Biochemist: The target is a FIVAR domain-containing protein from Streptococcus pneumoniae.

Target sequence: TDAKQSEVNSETASLKTAISRLNTDKVELENQLKIAQGKTETDFSMGSWTVLSTAQNKAQEVKDNGTATQDQINEAEQNLKTALAGLTVDKSQLESKLTDTASK

Starting antibody Fv, numbered sequentially along each chain: VH: QVQLVQSGAEVKKPGSSVKVSCRASGGTLSGAFVSWVRQAPGQGLEWMGGIHYFDGNAHYAQKFQGRVTITADASTSTAYMELSSLRSEDTAVYYCARLEVKPGSGPSLFDAQTDYWGQGTLVTVSS VL: AIRMTQSPSSVSASVGDRVTITCRASQSINNELAWYQQKPGKAPKLLIYSASRLQSGVPSRFSGSGSGTDFTLTISSLQPEDFATYYCQQLFKPPLTFGPGTKVDIK

Predicted starting complex, target first:
Amino acid sequence: TDAKQSEVNSETASLKTAISRLNTDKVELENQLKIAQGKTETDFSMGSWTVLSTAQNKAQEVKDNGTATQDQINEAEQNLKTALAGLTVDKSQLESKLTDTASK
Amino acid sequence: QVQLVQSGAEVKKPGSSVKVSCRASGGTLSGAFVSWVRQAPGQGLEWMGGIHYFDGNAHYAQKFQGRVTITADASTSTAYMELSSLRSEDTAVYYCARLEVKPGSGPSLFDAQTDYWGQGTLVTVSS
Amino acid sequence: AIRMTQSPSSVSASVGDRVTITCRASQSINNELAWYQQKPGKAPKLLIYSASRLQSGVPSRFSGSGSGTDFTLTISSLQPEDFATYYCQQLFKPPLTFGPGTKVDIK
Repeated sequence: TDAKQSEVNSETASLKTAISRLNTDKVELENQLKIAQGKTETDFSMGSWTVLSTAQNKAQEVKDNGTATQDQINEAEQNLKTALAGLTVDKSQLESKLTDTASK
Repeated sequence: QVQLVQSGAEVKKPGSSVKVSCRASGGTLSGAFVSWVRQAPGQGLEWMGGIHYFDGNAHYAQKFQGRVTITADASTSTAYMELSSLRSEDTAVYYCARLEVKPGSGPSLFDAQTDYWGQGTLVTVSS
Repeated sequence: AIRMTQSPSSVSASVGDRVTITCRASQSINNELAWYQQKPGKAPKLLIYSASRLQSGVPSRFSGSGSGTDFTLTISSLQPEDFATYYCQQLFKPPLTFGPGTKVDIK
């Protein structure tokens, strides 16, 4: 009786986990990861880049986690959006790129 | 809760190399940036280089380019700095320092700051 | 590389005095500037980050201001334990250079 109840409880927990994964949506997380992948470190300040790379690492971890909950996905997505919005342009690198383009 | 523990003091001859380790305990190194900073006796702080643990991308001050190699081992939460072709002017205390990302308050939602320093490693170069 | 300067190189002051230390960057670093306190034989200790944000556990008599190229650390009422050397560091882009330091002696 205790063994059968333990088996039912374990199977119920596994089913709840599987249902939670089936109901999750990672589309926006994946979109934000693609945007982040297009950024070039030397275009931005070191501090803002470190914030982005930290958020990007966590977002990739969540994307690859087949049992991530929607709450985990939403948090990683929001942190990545915030890091992307917080990127600070290194004006000296931008000026260098504009000079190179003009010399062509 | 993060502590950075460095390897012990070393005495080296000119022309040799030294490798200093910096192990993080009580946290992870994922997404962090670790700097190496040295201080010669009676002198100021000198940034040597640093490394991002996420992609292993290292940066070096021009003065040390070609003589310093900075690496990280995520499985042991340890960063390393190796300085080659040692000279007497390389005698200094060598520090590791970790740049952390914390949630911001007010308008900034995230801040990066260097809050953790190792205890320092004295490297003495003498003949 | 972004060059950092500090002024003054040293200062002698009495307990209770207001001490102001300035730091200048050779190009804009926005607000990506930290201030450290270092006592002999010890690792540096973070006081101020992002130019003006006070690190947890640091007394409120310490404050930072500035953006762009000009930055100031202020100790509003100097205490005996504030005898130390103070460094600024830019965190805008590698190499993450330090200022040369300002030694504060208490008379």

All structures and binding effects here are computed rather than measured, so they may be mistaken.

The first round pairs H:F110R in the heavy chain with L:K93I in the light chain. What happens?

Structural biologist: The pair is predicted to be harmful, so the starting design stays the baseline. H:F110, in CDR-H3, lies against the target's V51 and N79 (target residues carry no prefix). L:K93, in CDR-L3, forms a salt bridge with D90 and a hydrogen bond to S92. The variant cannot be placed reliably. Isoleucine can make neither of those polar interactions, and arginine brings charge to a partly nonpolar spot, so either could be responsible.

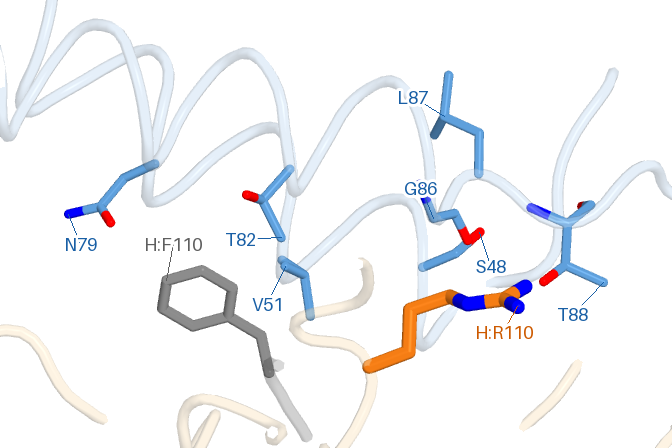
H:F110R laid onto the baseline pose near V51, N79 and T82, with the old side chain gray, the new one orange and target residues blue. Only one of the repeated predictions is pictured each time, with dashes for its possible hydrogen bonds; only those that persist from model to model count as bonds in the text.

Biochemist: What about L:F92Y, in CDR-L3?

Structural biologist: That is predicted to be harmful, and it is dropped. The phenylalanine rests against S45 and D90, while its backbone hydrogen-bonds to the backbone of M46. With tyrosine, the binding arrangement becomes uncertain. The only addition is a hydroxyl, so I suspect there is no room or suitable partner for it.

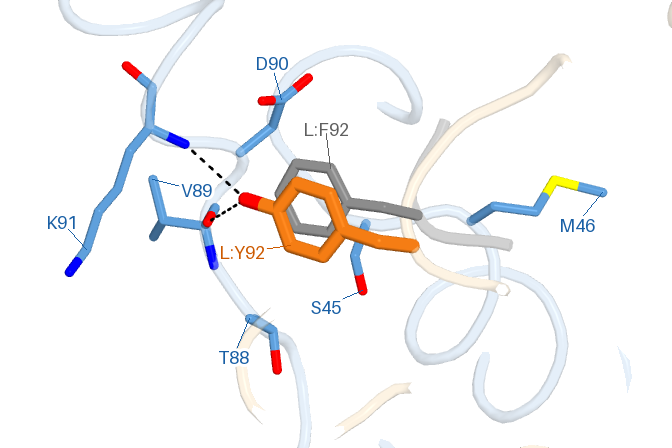
L:F92Y with the target's S45, M46 and D90.

Biochemist: And L:L96I, further along that loop?

Structural biologist: It comes out as harmless in the prediction, with no gain, so the baseline stands. Leucine and isoleucine both contact M46, and similarly sized hydrocarbons plausibly suit that nonpolar methionine equally well. A hydrogen bond also appears between H:S30 and E61, without an evident payoff.

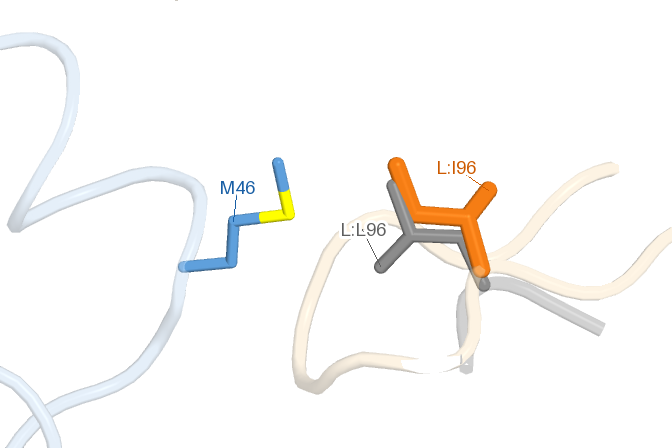
L:L96I beside the target's M46.

Biochemist: How does H:G31L fare in CDR-H1?

Structural biologist: It is predicted to be harmless, and is not adopted. The glycine's backbone hydrogen-bonds to T54, whereas the leucine only grazes that residue. Apparently the bond is dispensable, and the added side chain finds little surface to cover.

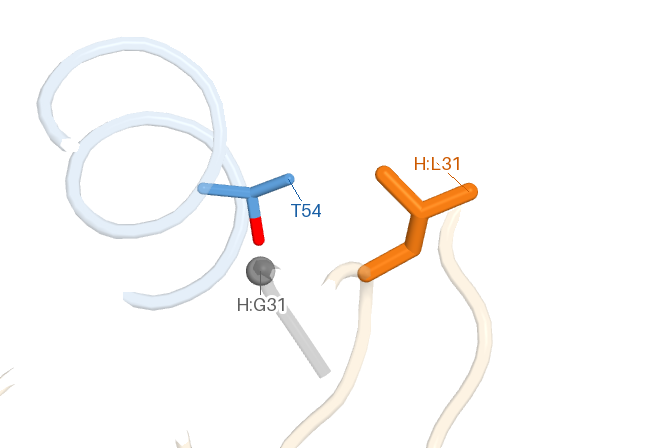
H:G31L near T54, with the old binder laid onto the new pose.

Biochemist: What does H:V101L do in CDR-H3?

Structural biologist: The prediction is again harmless, leaving the baseline unchanged. Valine sits against T50, V51 and T54 on a target helix. Leucine keeps T50 and V51 but gives up T54, while H:F54 picks up S53. Either aliphatic side chain seems to suit the methyl groups on this patch.

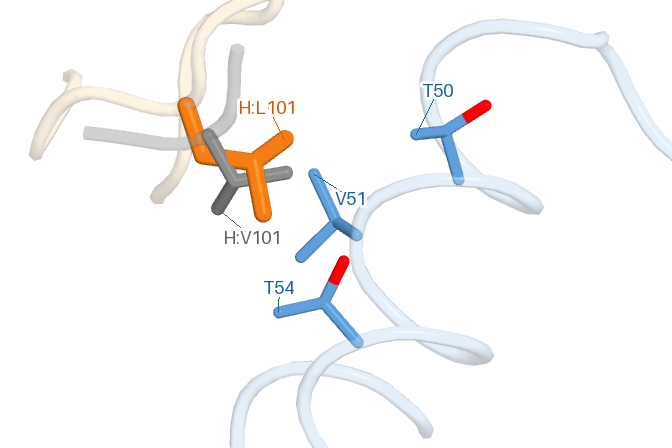
H:V101L with the target's T50, V51 and T54.

Biochemist: Suppose the mutation is H:F110S.

Structural biologist: That is predicted to be harmless, though not worth keeping. The ring's contacts with V51 and N79 disappear, and serine makes no consistent contact in their place. I infer that the ring contributes little overall, so its removal alone probably doesn't explain the first round.

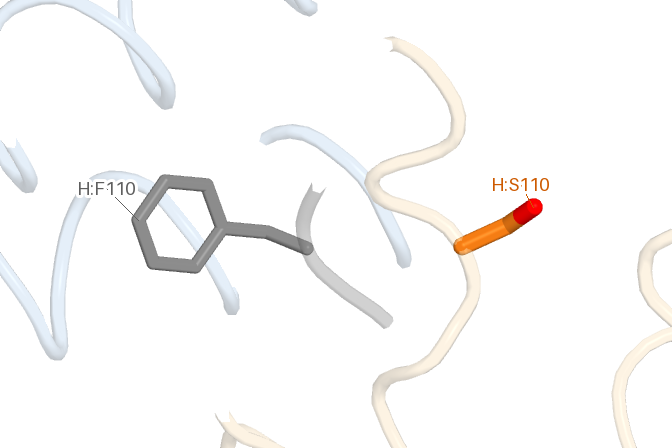
H:F110S with the old binder laid onto the new pose and no target residue near enough to draw.

Biochemist: What of H:F54Y, in CDR-H2, together with L:F92L?

Structural biologist: Together they are predicted to be harmless, and neither is carried forward. H:Y54 keeps the contact with N57 and adds T54. L:L92 retains S45 and the backbone bond to M46, but loses D90. Elsewhere, H:D55 gains a hydrogen bond to S53 and H:F110 reaches G86, while H:L109 leaves T82 and L:L96 leaves M46. Leucine may be an adequate nonpolar substitute at L:92, although one mutation could be masking the other.

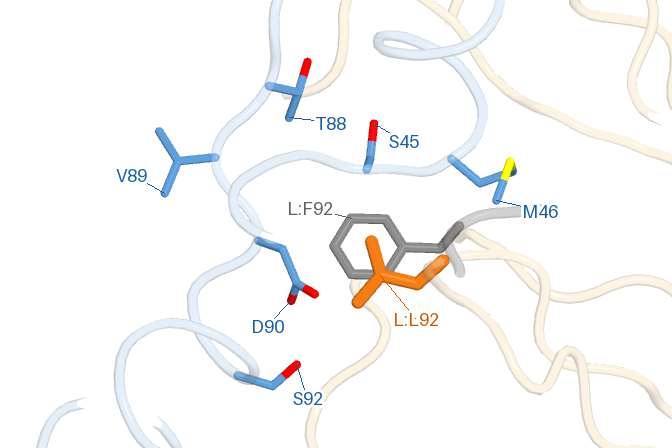
L:F92L with the target's S45, M46 and D90.

Biochemist: And H:V101E combined with L:F92Y?

Structural biologist: That combination is predicted to be severely harmful and is discarded. No dependable pose emerges to compare with the valine's contacts at T50, V51 and T54, or the phenylalanine's at S45, M46 and D90. L:F92Y alone does less damage, which suggests that glutamate adds a penalty, perhaps by placing a charge against an uncharged patch.

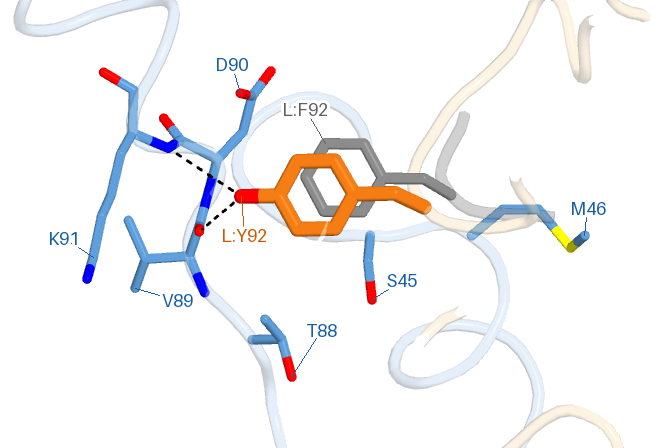
L:F92Y, from the pair with H:V101E, near S45, M46 and D90.

Biochemist: What does H:A112G do in CDR-H3?

Structural biologist: It is expected to be harmless, and the starting design remains the baseline. Alanine's methyl group lies against G47, which glycine hardly reaches, and H:L109 shifts from T82 to G86. That methyl contact seems to count for little here.

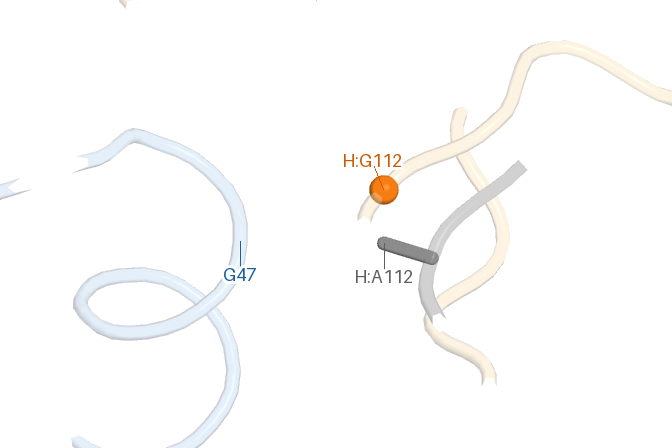
H:A112G near G47, with the old binder laid onto the new pose.

Biochemist: How about H:F110V?

Structural biologist: This one is predicted to be helpful and becomes the baseline. Where phenylalanine meets V51 and N79, valine meets G47, S48 and V51. H:V101 also moves from V51 to G47, while H:L109 loses T82 and H:H52 loses its hydrogen bond to E41. Having no side chain, G47 allows a close approach to the helix. A compact nonpolar group may exploit that better than a bulky ring or a small polar serine.

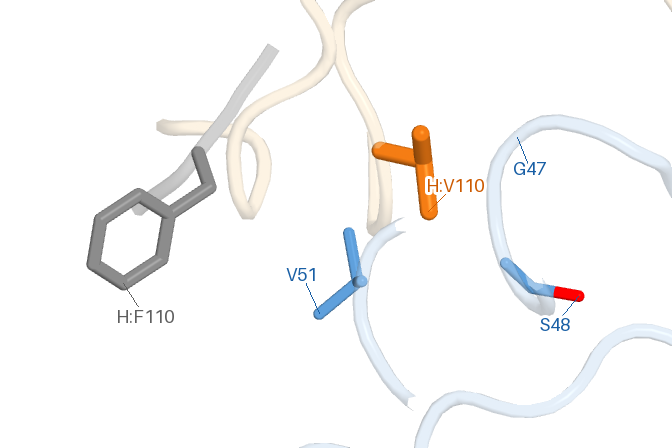
H:F110V near G47, S48 and V51, with the old binder laid onto the new pose.

Biochemist: On that baseline, what does H:A112V do?

Structural biologist: It is predicted to be very helpful, and it is kept. In this background the alanine has no persistent target contact. The valine only brushes M46 and G47, and H:V110 loses S48, so the contacts don't explain so large a gain. The branched side chain might steady CDR-H3, but that is conjecture.

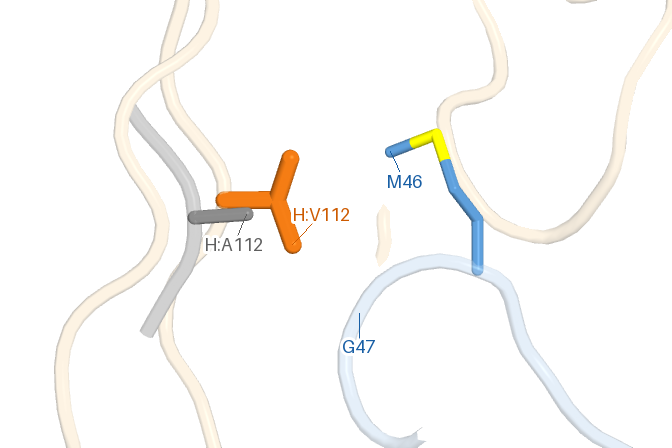
H:A112V beside the target's M46 and G47.

Biochemist: What about H:F33I in CDR-H1 with H:D55L in CDR-H2?

Structural biologist: The prediction calls the pair helpful, and both join the baseline. Isoleucine contacts M46, as phenylalanine does. H:D55 sits near E41, putting negative charges close together, whereas the neutral leucine settles against S53. Meanwhile H:F54 loses N57 and H:L99 loses its packing with M46. Relief of repulsion is a plausible reason for the gain, but neither mutation is tested alone.

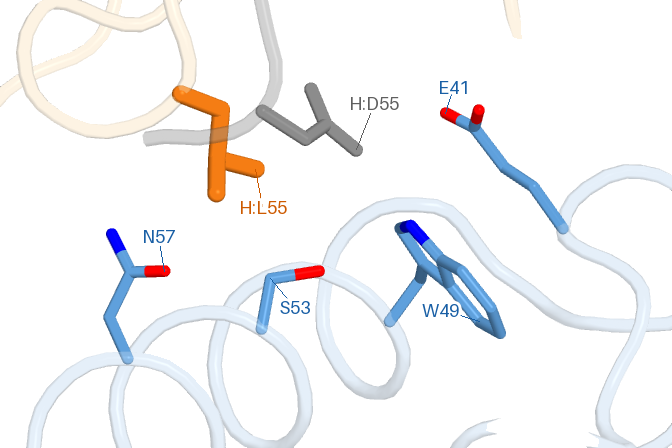
H:D55L with the target's E41, W49, S53 and N57.

Biochemist: And L:E32D, in CDR-L1?

Structural biologist: It is predicted to be harmless, so glutamate stays. Although L:E32 hydrogen-bonds to S45 and the G47 backbone in the starting design, it only skims S45 in this baseline, as does aspartate. H:V110 gains V51 and H:I33 loses M46. With so slight a contact, shortening the acid probably matters little.

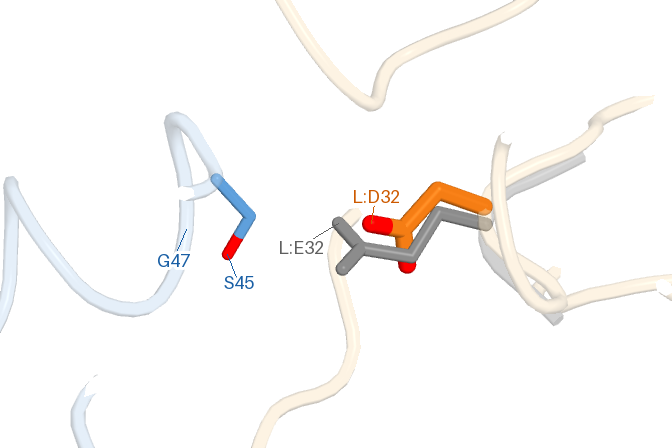
L:E32D near the target's S45 and G47.

Biochemist: What comes of H:L55Y plus H:L99V, the latter in CDR-H3?

Structural biologist: Harmless is the prediction, and the baseline holds. Tyrosine trades the leucine's S53 contact for N57. At H:99, leucine and valine both make only glancing contact with M46. Tyrosine is also uncharged, which fits the idea that avoiding an acid near E41 matters more than the exact shape at H:55.

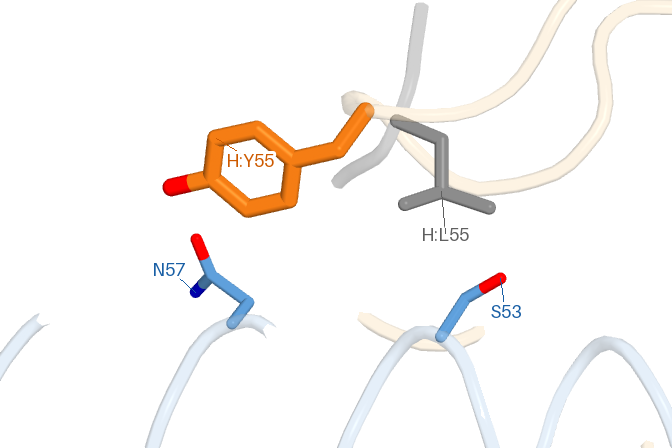
H:L55Y with the target's S53 and N57.

Biochemist: And L:F92A?

Structural biologist: It is predicted to be highly harmful and is rejected. Alanine preserves the backbone bond to M46 but loses the ring's contacts with S45 and D90. Its neighbor L:K93 also loses its packing with D90 and a hydrogen bond to the T42 backbone. New contacts, H:V110 with S48 and a hydrogen bond from L:E32 to S45, don't compensate. Nonpolar bulk here seems both to cover the target's loop and to position the lysine.

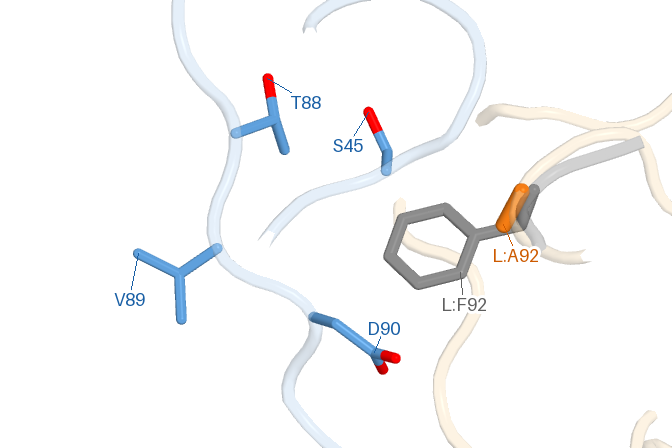
L:F92A with the target's S45, T88, V89 and D90.

Biochemist: Which design is best overall?

Structural biologist: The one carrying H:F33I, H:D55L, H:F110V and H:A112V, with the light chain unchanged. It is predicted to bind far better than the start, and its interface is modelled with confidence.

Final sequences: VH: QVQLVQSGAEVKKPGSSVKVSCRASGGTLSGAIVSWVRQAPGQGLEWMGGIHYFLGNAHYAQKFQGRVTITADASTSTAYMELSSLRSEDTAVYYCARLEVKPGSGPSLVDVQTDYWGQGTLVTVSS VL: AIRMTQSPSSVSASVGDRVTITCRASQSINNELAWYQQKPGKAPKLLIYSASRLQSGVPSRFSGSGSGTDFTLTISSLQPEDFATYYCQQLFKPPLTFGPGTKVDIK

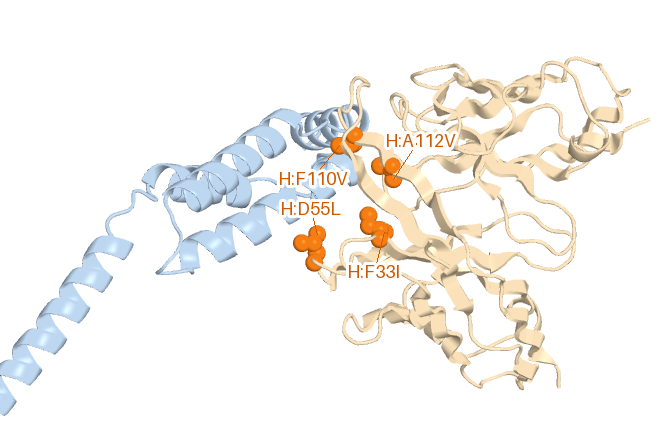
The whole final complex, with the target pale blue, the binder pale orange and side chains that differ from the start as orange spheres.

Biochemist: So what does this target want from a binder?

Structural biologist: The predictions favor nonpolar side chains around M46, supplied by H:I33, L:P94 and L:L96. Beside them, L:92 bonds to the M46 backbone and does best with a sizable nonpolar group against S45 and D90: phenylalanine, or possibly leucine. Along the helix at G47 and T50, they favor aliphatic residues, with valine or leucine at H:101 and valine at H:110. Valine is strongly favored at H:112 too, despite little direct contact.

Polar partners complete the modelled interface: L:K93 pairs with D90 and the T42 backbone, L:Q27 bonds to D90, and H:H59 bonds to E41. The predictions argue against alanine or tyrosine at L:92. More tentatively, since these mutations come in pairs, they favor keeping the L:93 lysine and avoiding arginine at H:110, glutamate at H:101, and an acid at H:55 near E41.